The target is a DUF1643 domain-containing protein from Mycobacteroides, or possibly one domain of it. The site considered here consists mostly of loops, including the N-terminal tail, with contributions from helices and strands.

Target sequence: MTMPLFDTAPMHPPAALSPCGTYRYTLPRGPWDASLPVLGWHLLNPSRATTEIDDATSIRIVNFSKDLGFGAALITNPFAYRATDPKDLAAAAAAGIDVIGPDNDREISVGTACAVTVLGWGSQGVRYPGRIAQVLQLLLEGCRQRGTALAVLGWTNSGHPRHPLYMPKNSTLSIYRPGGRAAPDALWQNLIGAHV

The binder is a nanobody, which starts as: EVQLQASGGGLVQAGGSLRLSCAASRSISSFFITGWYRQAPGKQRELVASIFNDGTTNYPDSVKGRFAISRDNAENTVYLQMNSLKPEDTAVYYCNTIVQRRGSFWGQGTQVTVSS

Here is the predicted structure of the unmutated complex.
């Protein structure tokens, strides 16, 4: 058995769910090739996919990750609350439900061990500027510590990273750097204010 | 297919320097990410330096300030300059590149041994 070449941290089961099932913190896929790096994906909130069941997003993530030259994928989200419809996430948040999840920040930070993490929460990010700033800080600090990186497939008109479902199959990654041309003004201003 | 040839390892005293080379069989201008990794006996491979297609570089805290990655497009070679070496840096060093839409490719390892 070939030892994995990349540290995927042995601390997580295939899908890291809360005991009550309300939250999904991570969803790993693969490895289809344990000799290749892991590609992280930071989306918005869990979809219907589980360890055993794929949905359109998870299938797209696997296909993108393979085509881009990676050997496994790991999905994390700003919100770990399991909702199949973005409207349900917003309704739960408005009702005072904890849509982040008590372990989510830790799982996001651990996930920065992936060689690259692709941001992909889409235009819905405009609704959650505070949480987006928090996760961006978590991701940047984790990547700084490990020498790993953040990337995007593209940007929405509102300046948020596009979700992989809405990107052409032949899309390529661009490295995300605070203050670079790819950074939206709002995200850039938060980072400049916090860390010049 | 991209072939990578890593070289430049050897035995060095603590505090010394080495320069590793990763020569590519194709133009490195298309490389999305090129990284140097090391693997000590009984440990998993760890990233120690990366250089991205936009020219920026990243390092984990354990080597920051001591290691420098660079590239020479004319020679199709990526380098790792290792300074202030410590016995803890002893490992087999590998280079890797990701070429989007073509795959990820590894070089053979080159042994670095830092004696106290």
């Amino acid at each position: 058995m070939t030892m994995p070449l990349f540290d995927t941290a042995p601390m997580h089961p295939p899908a890291a769910l809360s005991p009550c099932g309300t939250y999904r913190y991570t969803l790993p896929r693969g490895p289809w090739d344990a000799s290749l790096p892991v590609l992280g994906w930071h989306l918005l909130n869990p979809s219907r996919a589980t360890t055993e069941i794929d949905d359109a997003t998870s299938i797209r993530i696997v296909n993108f990750s393979k085509d881009l030259g990676f050997g496994a994928a790991l999905i994390t989200n700003p919100f770990a609350y399991r909702a199949t419809d973005p409207k349900d996430l917003a309704a739960a948040a408005a009702a005072g439900i904890d849509v982040i999840g008590p372990d989510n920040d830790r799982e996001i930070s651990v996930g920065t061990a992936c060689a690259v993490t692709v941001l992909g929460w889409g235009s819905q990010g405009v609704r959650y500027p505070g949480r987006i700033a928090q996760v961006l800080q978590l991701l940047l600090e984790g990547c700084r510590q490990r020498g790993t990186a953040l990337a995007v497939l593209g940007w929405t008109n509102s300046g948020h990273p596009r979700h992989p479902l809405y990107m052409p199959k032949n899309s390529t990654l661009s490295i995300y750097r605070p203050g670079g041309r790819a950074a939206p003004d709002a995200l850039w201003q938060n980072l400049i204010g916090a860390h010049v | 297919e991209v072939q990578l040839q890593a070289s430049g390892g050897g035995l060095v005293q603590a505090g010394g320097s080495l320069r590793l080379s990763c020569a590519a069989s194709r133009s490195i201008s298309s490389f999305f990410i090129t990284g140097w990794y090391r693997q000590a006996p009984g440990k998993q491979r760890e990233l120690v330096a990366s250089i991205f297609n936009d020219g920026t570089t990243n390092y984990p805290d354990s080597v920051k300030g001591r290691f420098a990655i660079s590239r020479d497009n004319a020679e199709n070679t990526v380098y790792l300059q290792m300074n202030s070496l410590k016995p803890e840096d002893t490992a087999v060093y590998y280079c890797n590149t990701i070429v989007q839409r073509r795959g990820s490719f590894w070089g053979q390892g080159t042994q670095v041994t830092v004696s106290s």

All structures and binding outcomes here are computed, not measured. Numbering runs sequentially along each chain and follows no antibody scheme.

In the starting model, the binder's CDR1 and CDR2 loops meet around target Ile175, and CDR3 lies against target Leu68, Phe70 and Leu173. The framework touches the target's tail and its Arg144 to Arg146 segment. Each variant mutates the best binder so far, called the parent.

What happens when p.Thr57Ile in CDR2 is combined with p.Val99Ile in CDR3?

Prediction: The modelled interface improves, and both mutations are carried forward. Position 57 has no stable target contact before or after, while the longer Ile99 now grazes target Leu68. Binder Arg45 gains a backbone hydrogen bond with target Leu5, and binder Asp61 settles against target Gln145. These additions may help, but neither mutation can be credited separately.

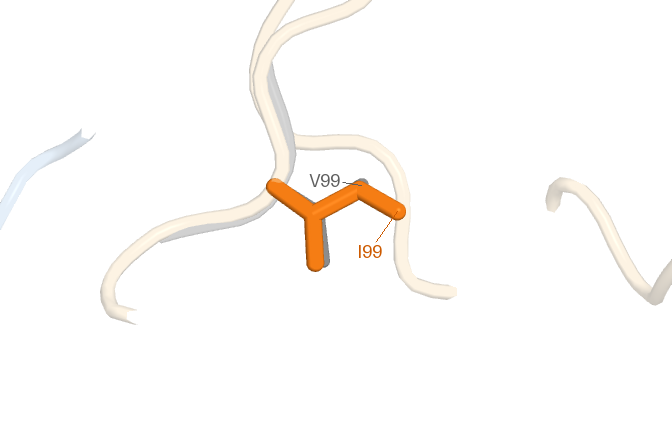
The p.Val99Ile mutation, with the old side chain gray and the new one orange; target residues, blue in close-ups, are too distant to appear here. Throughout, dashed lines are the polar contacts of just the one model drawn; the description keeps to bonds found in a majority of the models.

How does the binder respond to p.Ser50Ile in CDR2 with p.Ile98Val in CDR3?

Prediction: There is a large predicted loss, so the parent stays. Binder Ile98 rests against target Pro37 and Phe70, whereas valine, one carbon smaller, keeps only Phe70. Position 50 skims target Gly147 either way. Poorer hydrophobic filling is a plausible cause, though the added bulk at 50 could also matter.

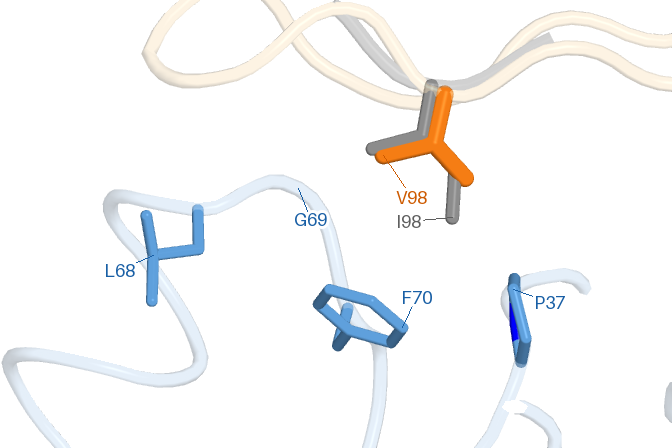
The p.Ile98Val mutation beside target Pro37, Leu68, Gly69 and Phe70.

What follows from two CDR2 mutations, p.Asn53Asp and p.Thr56Ser?

Prediction: The modelled interaction gets stronger, and this variant becomes the parent. Binder Ser56 still lies against target Arg177 but lacks threonine's hydrogen bond to it, and neither residue at 53 holds a lasting contact. The new negative charge might suit that arginine from a distance, but the contacts do not explain the gain.

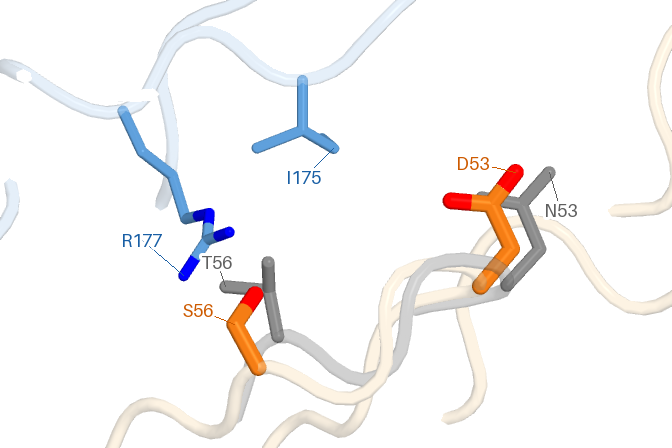
The p.Thr56Ser and p.Asn53Asp mutations with target Ile175 and Arg177.

What if p.Phe32Val in CDR1 accompanies p.Gln100Leu in CDR3?

Prediction: Predicted binding is greatly reduced, and the pair is dropped. In the parent, Phe32 covers target Leu173 and Ile175, while Gln100 touches target Leu68, Thr172 and Leu173 and hydrogen-bonds to the Leu173 backbone. The variant cannot be placed reliably, so its contacts are unknown. Valine offers less hydrophobic surface and leucine's side chain cannot hydrogen-bond; either could be responsible.

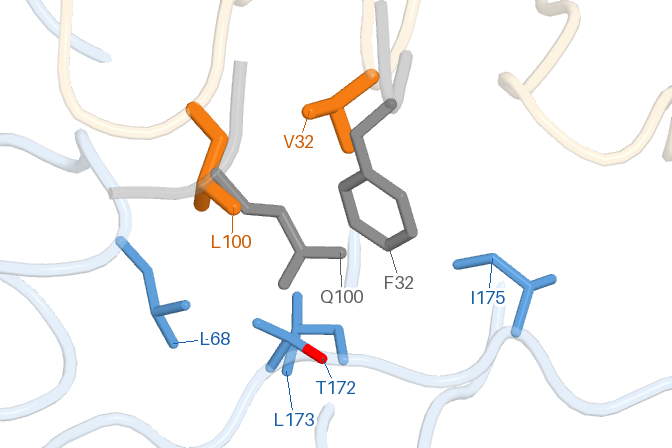
The p.Gln100Leu and p.Phe32Val mutations with target Leu68, Thr172, Leu173 and Ile175.

Where do p.Tyr59His in CDR2 and p.Ser104Arg in CDR3 take the design?

Prediction: The modelled interface deteriorates sharply, and the parent stands. Binder Ser104 sits against target Leu36, but the long, charged arginine meets target Pro37 instead. Position 59 remains marginal. Hydrogen bonds also vanish between binder Asp61 and target Gln145 and between binder Trp106 and target Ser35, suggesting a disturbance beyond the mutated sites.

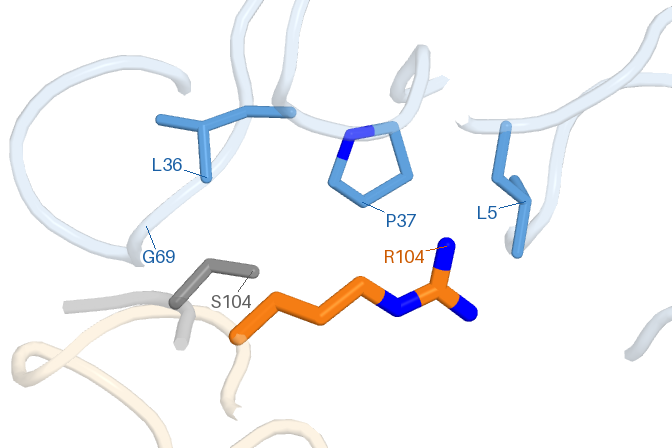
The p.Ser104Arg mutation among target Leu5, Leu36, Pro37 and Gly69.

What would you expect from p.Asp54Glu and p.Ser56Asn, both in CDR2?

Prediction: The modelled interaction gets much weaker, and neither is kept. Position 54 retains its salt bridge with target Arg177, and position 56 still leans on that residue. Farther away, binder Asp61 loses its salt bridge with target Arg144, although binder Lys64 also escapes that arginine's like charge. Accommodating two longer side chains may shift the binder.

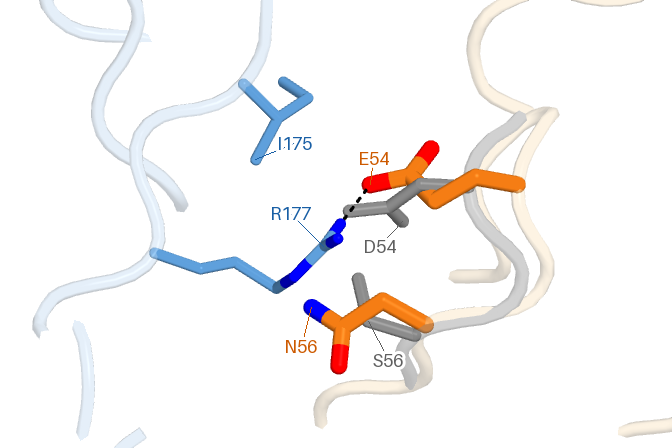
The p.Asp54Glu and p.Ser56Asn mutations near target Ile175 and Arg177.

How does p.Tyr59Leu fare alongside the CDR3 mutation p.Gly103Tyr?

Prediction: The pair brings a predicted loss and is set aside. Leu59 keeps tyrosine's faint contacts with target Arg144 and Gly147. Binder Gly103 brushes target Gly69, whereas tyrosine finds no steady partner. Binder Arg101 loses the parent's salt bridge to target Asp67 and hydrogen bond to target Ser171, perhaps because replacing a flexible glycine reshapes CDR3.

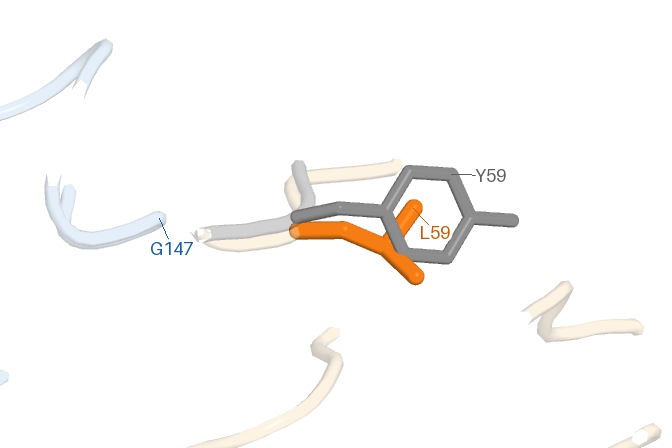
The p.Tyr59Leu mutation next to target Gly147.

And if p.Phe32Val is paired with p.Ser104Phe?

Prediction: Predicted binding is severely reduced, leaving the parent in place. The parent's Phe32 contacts target Leu173 and Ile175, and its Ser104 contacts target Leu36, but no dependable arrangement emerges for the variant. Both variants with Val32 share this problem, which suggests the aromatic ring matters, although neither isolates it.

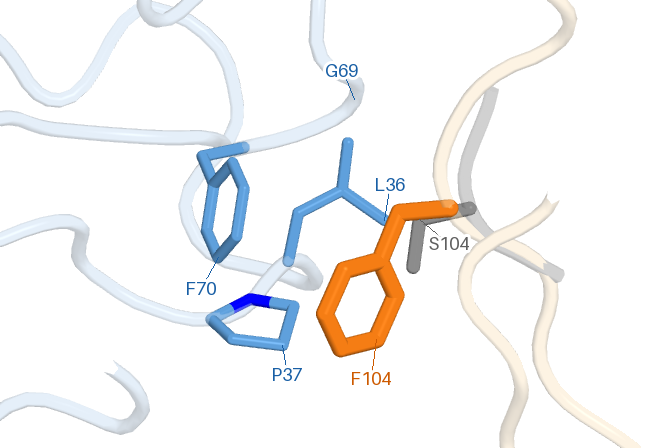
The p.Ser104Phe mutation, superimposed on the parent's pose, with target Leu36, Pro37, Gly69 and Phe70.

What comes of p.Asn58Val in CDR2 together with p.Gln100Lys?

Prediction: The modelled interface deteriorates greatly, and the variant is discarded. Val58 stays against target Gly147 but cannot make asparagine's hydrogen bond to the target Thr148 backbone. Lys100 bonds to target Thr172, giving up both packing and hydrogen bonding with target Leu173. A charged amine may be a poor substitute for glutamine's amide here, though the two mutations' effects are entangled.

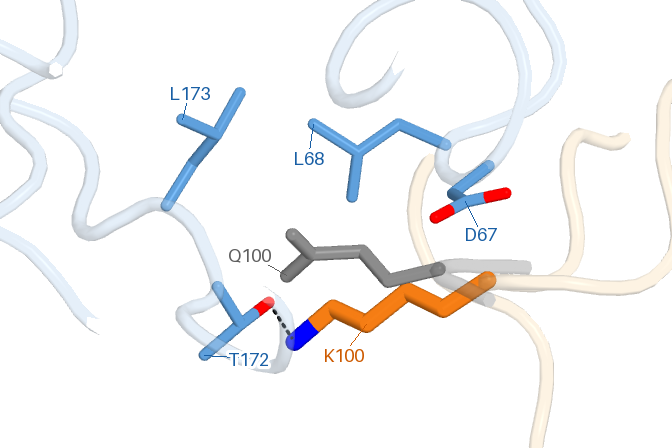
The p.Gln100Lys mutation with target Asp67, Leu68, Thr172 and Leu173.

What does p.Asn58Pro do on its own?

Prediction: Predicted binding is essentially unchanged, and the parent is retained. Proline keeps the contact with target Gly147 and loses the hydrogen bond to target Thr148. That bond appears dispensable, or else it is offset by new contacts from binder Gln44 to target Asp7 and from binder Asp54 to target Ile175.

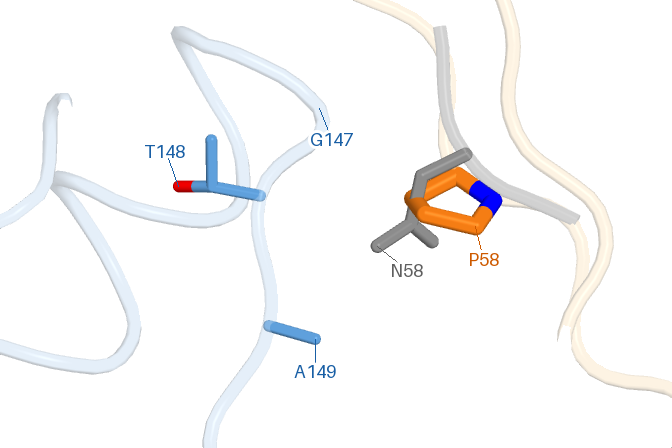
The p.Asn58Pro mutation beside target Gly147, Thr148 and Ala149.

What is the effect of p.Arg101Gly in CDR3?

Prediction: The modelled interaction gets weaker, so arginine stays. Binder Arg101 forms a salt bridge and a backbone hydrogen bond with target Asp67, bonds to the backbone of target Lys169 and Ser171, and lies along target Asn170 and Thr172. Glycine merely grazes target Asp67 and Leu68. The long, positive side chain seems to span two parts of the site, and contacts gained elsewhere do not compensate.

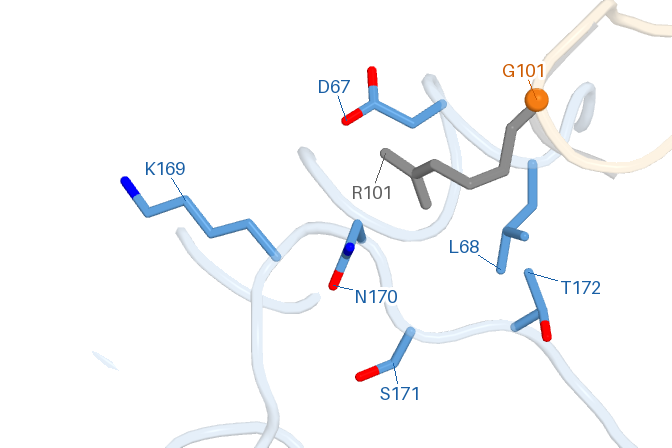
The p.Arg101Gly mutation with target Asp67, Leu68 and Lys169 through Thr172.

Suppose CDR2 takes p.Ser56Tyr and p.Asn58Gln: what then?

Prediction: Predicted binding is reduced, and neither mutation goes forward. Tyr56 lies against target Arg177, as serine does. Gln58 preserves the hydrogen bond to target Thr148 but no longer rests on target Gly147. The larger side chains may fit less neatly, and keeping that bond does not prevent the loss.

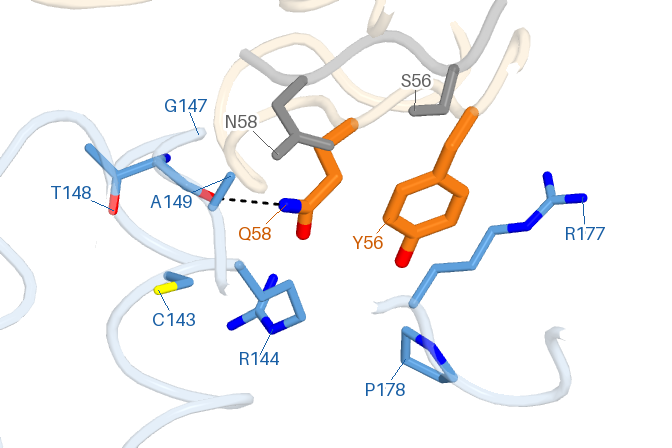
The p.Asn58Gln and p.Ser56Tyr mutations with target residues including Gly147, Thr148 and Arg177.

How do two aromatic replacements, p.Phe52Tyr in CDR2 and p.Gln100Phe, perform?

Prediction: A large predicted loss results, and the parent remains. Tyr52 preserves the contacts with target Ala149 and Ile175. Phe100 meets the same target residues as glutamine but cannot hydrogen-bond to the target Leu173 backbone. Together with the leucine and lysine variants, this points to a need for that bond, though a cost from the new hydroxyl at 52 is also possible.

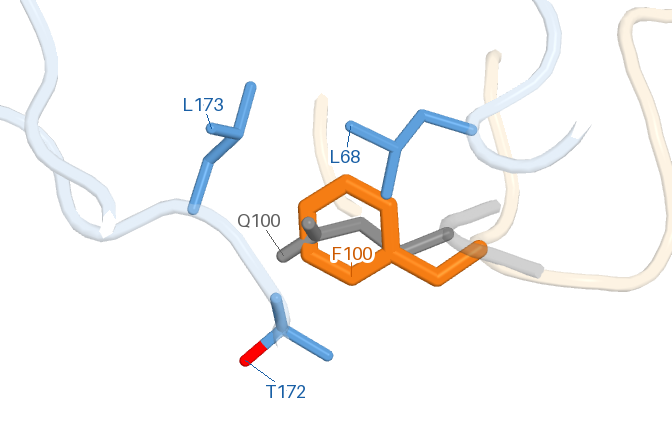
The p.Gln100Phe mutation against target Leu68, Thr172 and Leu173.

What happens when p.Ser56Thr restores the starting residue and p.Arg101Ser comes with it?

Prediction: The modelled interaction becomes far weaker, and both are dropped. Thr56 recovers its hydrogen bond to target Arg177, but Ser101 replaces arginine's network with glancing contacts at target Asp67, Leu68 and Thr172. Serine is polar, yet probably too short to span this surface. The reversion may contribute to the loss too.

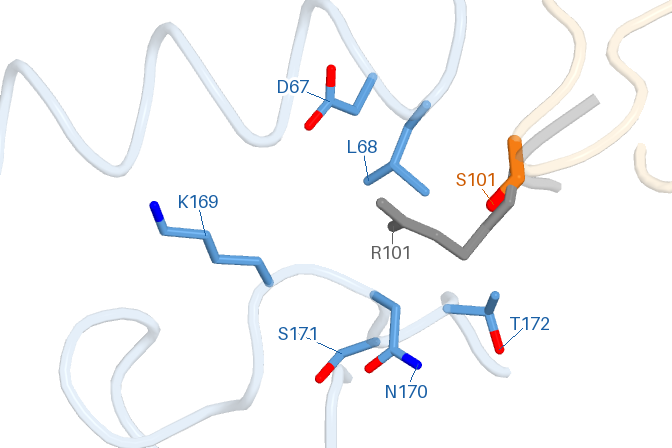
The p.Arg101Ser mutation near target Asp67, Leu68 and Lys169 through Thr172.

What about p.Asn58Leu combined with p.Arg101Thr?

Prediction: The modelled interface deteriorates, so the parent is kept. Leu58 trades a hydrogen bond for broader packing across target Gly147, Thr148 and Ala149, and binder Gln44 gains contacts with the target's tail. Thr101, however, only skims target Asp67 and Thr172. Losing arginine's reach and charge plausibly outweighs the additions.

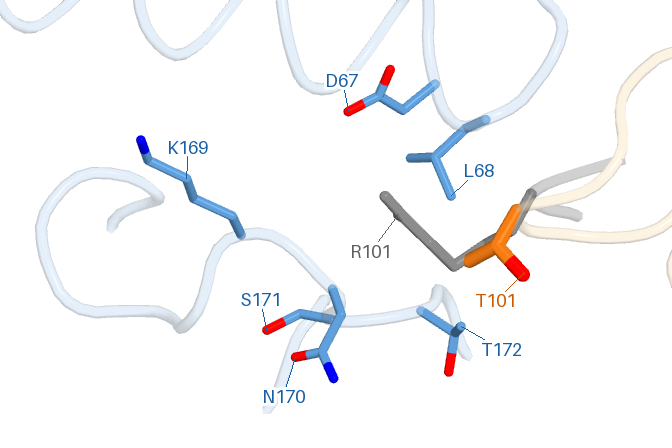
The p.Arg101Thr mutation beside target Asp67, Leu68 and Lys169 through Thr172.

How does CDR3 take p.Arg101Ile with p.Gly103Ser?

Prediction: This is a predicted loss, and the variant is not adopted. Ile101 retains just a light touch on target Asp67, while position 103 brushes target Gly69 as before. Binder Arg102 takes over the salt bridge and backbone hydrogen bond with target Asp67. Pairing that charge therefore seems insufficient without Arg101's contacts around target Asn170 and Thr172.

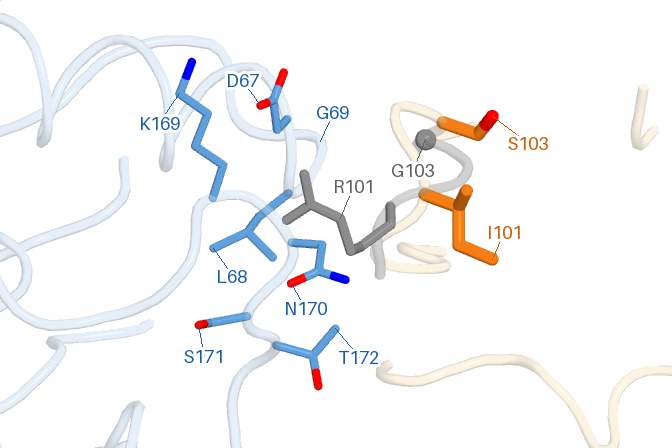
The p.Arg101Ile and p.Gly103Ser mutations with target Asp67 through Gly69 and Lys169 through Thr172.

What does p.Ser104Arg do by itself?

Prediction: Predicted binding is sharply reduced, and serine stays. Contact again moves from target Leu36 to Pro37. Binder Pro60 leaves target Arg146, binder Asp61 loses its backbone bond with target Gln145, and binder Arg101 loses its salt bridge, despite some gains elsewhere. This mutation alone is enough for a large loss, probably because its bulk or charge changes how the binder sits.

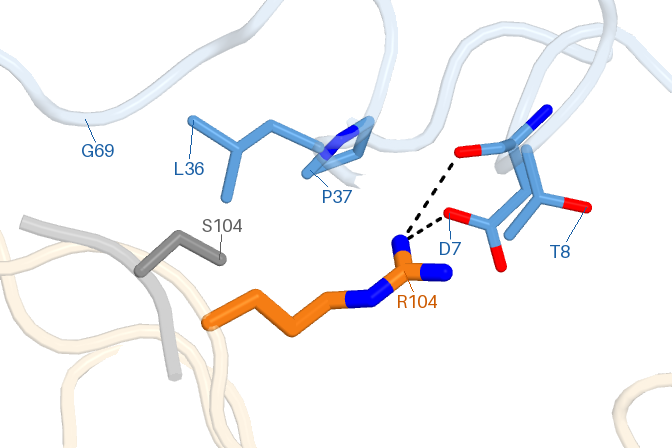
The p.Ser104Arg mutation with target Asp7, Thr8, Leu36, Pro37 and Gly69.

What would you expect from p.Ile33Met in CDR1?

Prediction: There is a predicted gain, and the mutation is kept. Isoleucine lightly touches target Val116, and the flexible, unbranched methionine also reaches target Ala115. Binder Phe52 now packs against target Val116, and binder Gln44 against target Asp7. Better hydrophobic fit may explain the gain, which comes even though binder Asn58 loses its bond to target Thr148 and binder Arg101 loses its salt bridge and its bond to target Ser171.

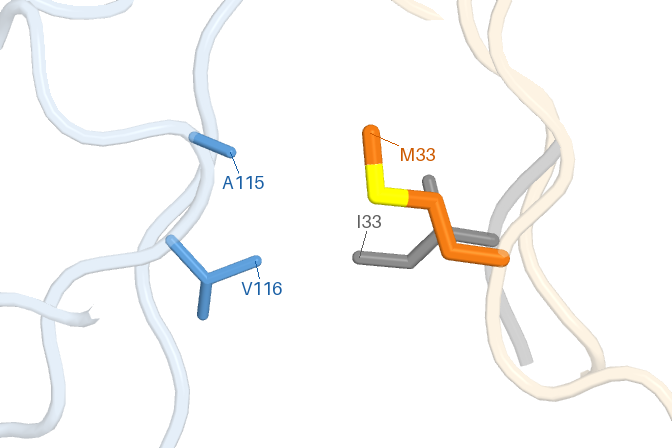
The p.Ile33Met mutation beside target Ala115 and Val116.

The best design overall carries p.Ile33Met, p.Asn53Asp, p.Thr56Ser, p.Thr57Ile and p.Val99Ile. Its predicted binding is greatly improved over the start, and its interface is modelled with confidence.

Final sequence: EVQLQASGGGLVQAGGSLRLSCAASRSISSFFMTGWYRQAPGKQRELVASIFDDGSINYPDSVKGRFAISRDNAENTVYLQMNSLKPEDTAVYYCNTIIQRRGSFWGQGTQVTVSS

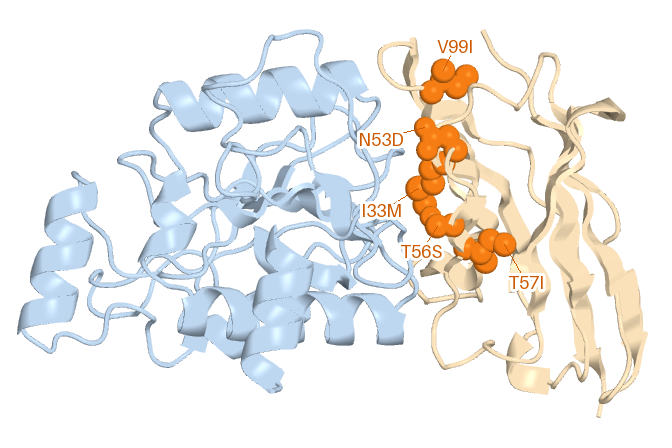
The whole final complex, with the target pale blue, the binder pale orange and the side chains that differ from the start as orange spheres.

What, then, does this target want from a binder? The predictions favor hydrophobic coverage: Phe32 on target Leu173 and Ile175, Phe52 on target Val116, Ala149 and Ile175, Ile98 on target Phe70, and a flexible Met33 near target Val116. They also favor polar side chains with the reach of Gln100, whose amide meets the target Leu173 backbone, and Arg101, which lies along target Asn170 and Thr172. Among these positions, only 33 and 101 are tested alone; the rest are inferred from paired mutations.

The framework contributes too, although it is never mutated. Binder Tyr37, Gln44, Arg45 and Trp106 hold the target's tail, and binder Asp61 pairs with target Arg144. Binder position 58 tolerates proline, so not every hydrogen bond needs preserving.

The predictions favor keeping binder position 104 small and, less certainly, serine at 56 and glycine at 103. They weigh against shrinking Phe32 or Ile98, replacing Gln100 or Arg101, and placing arginine at 104.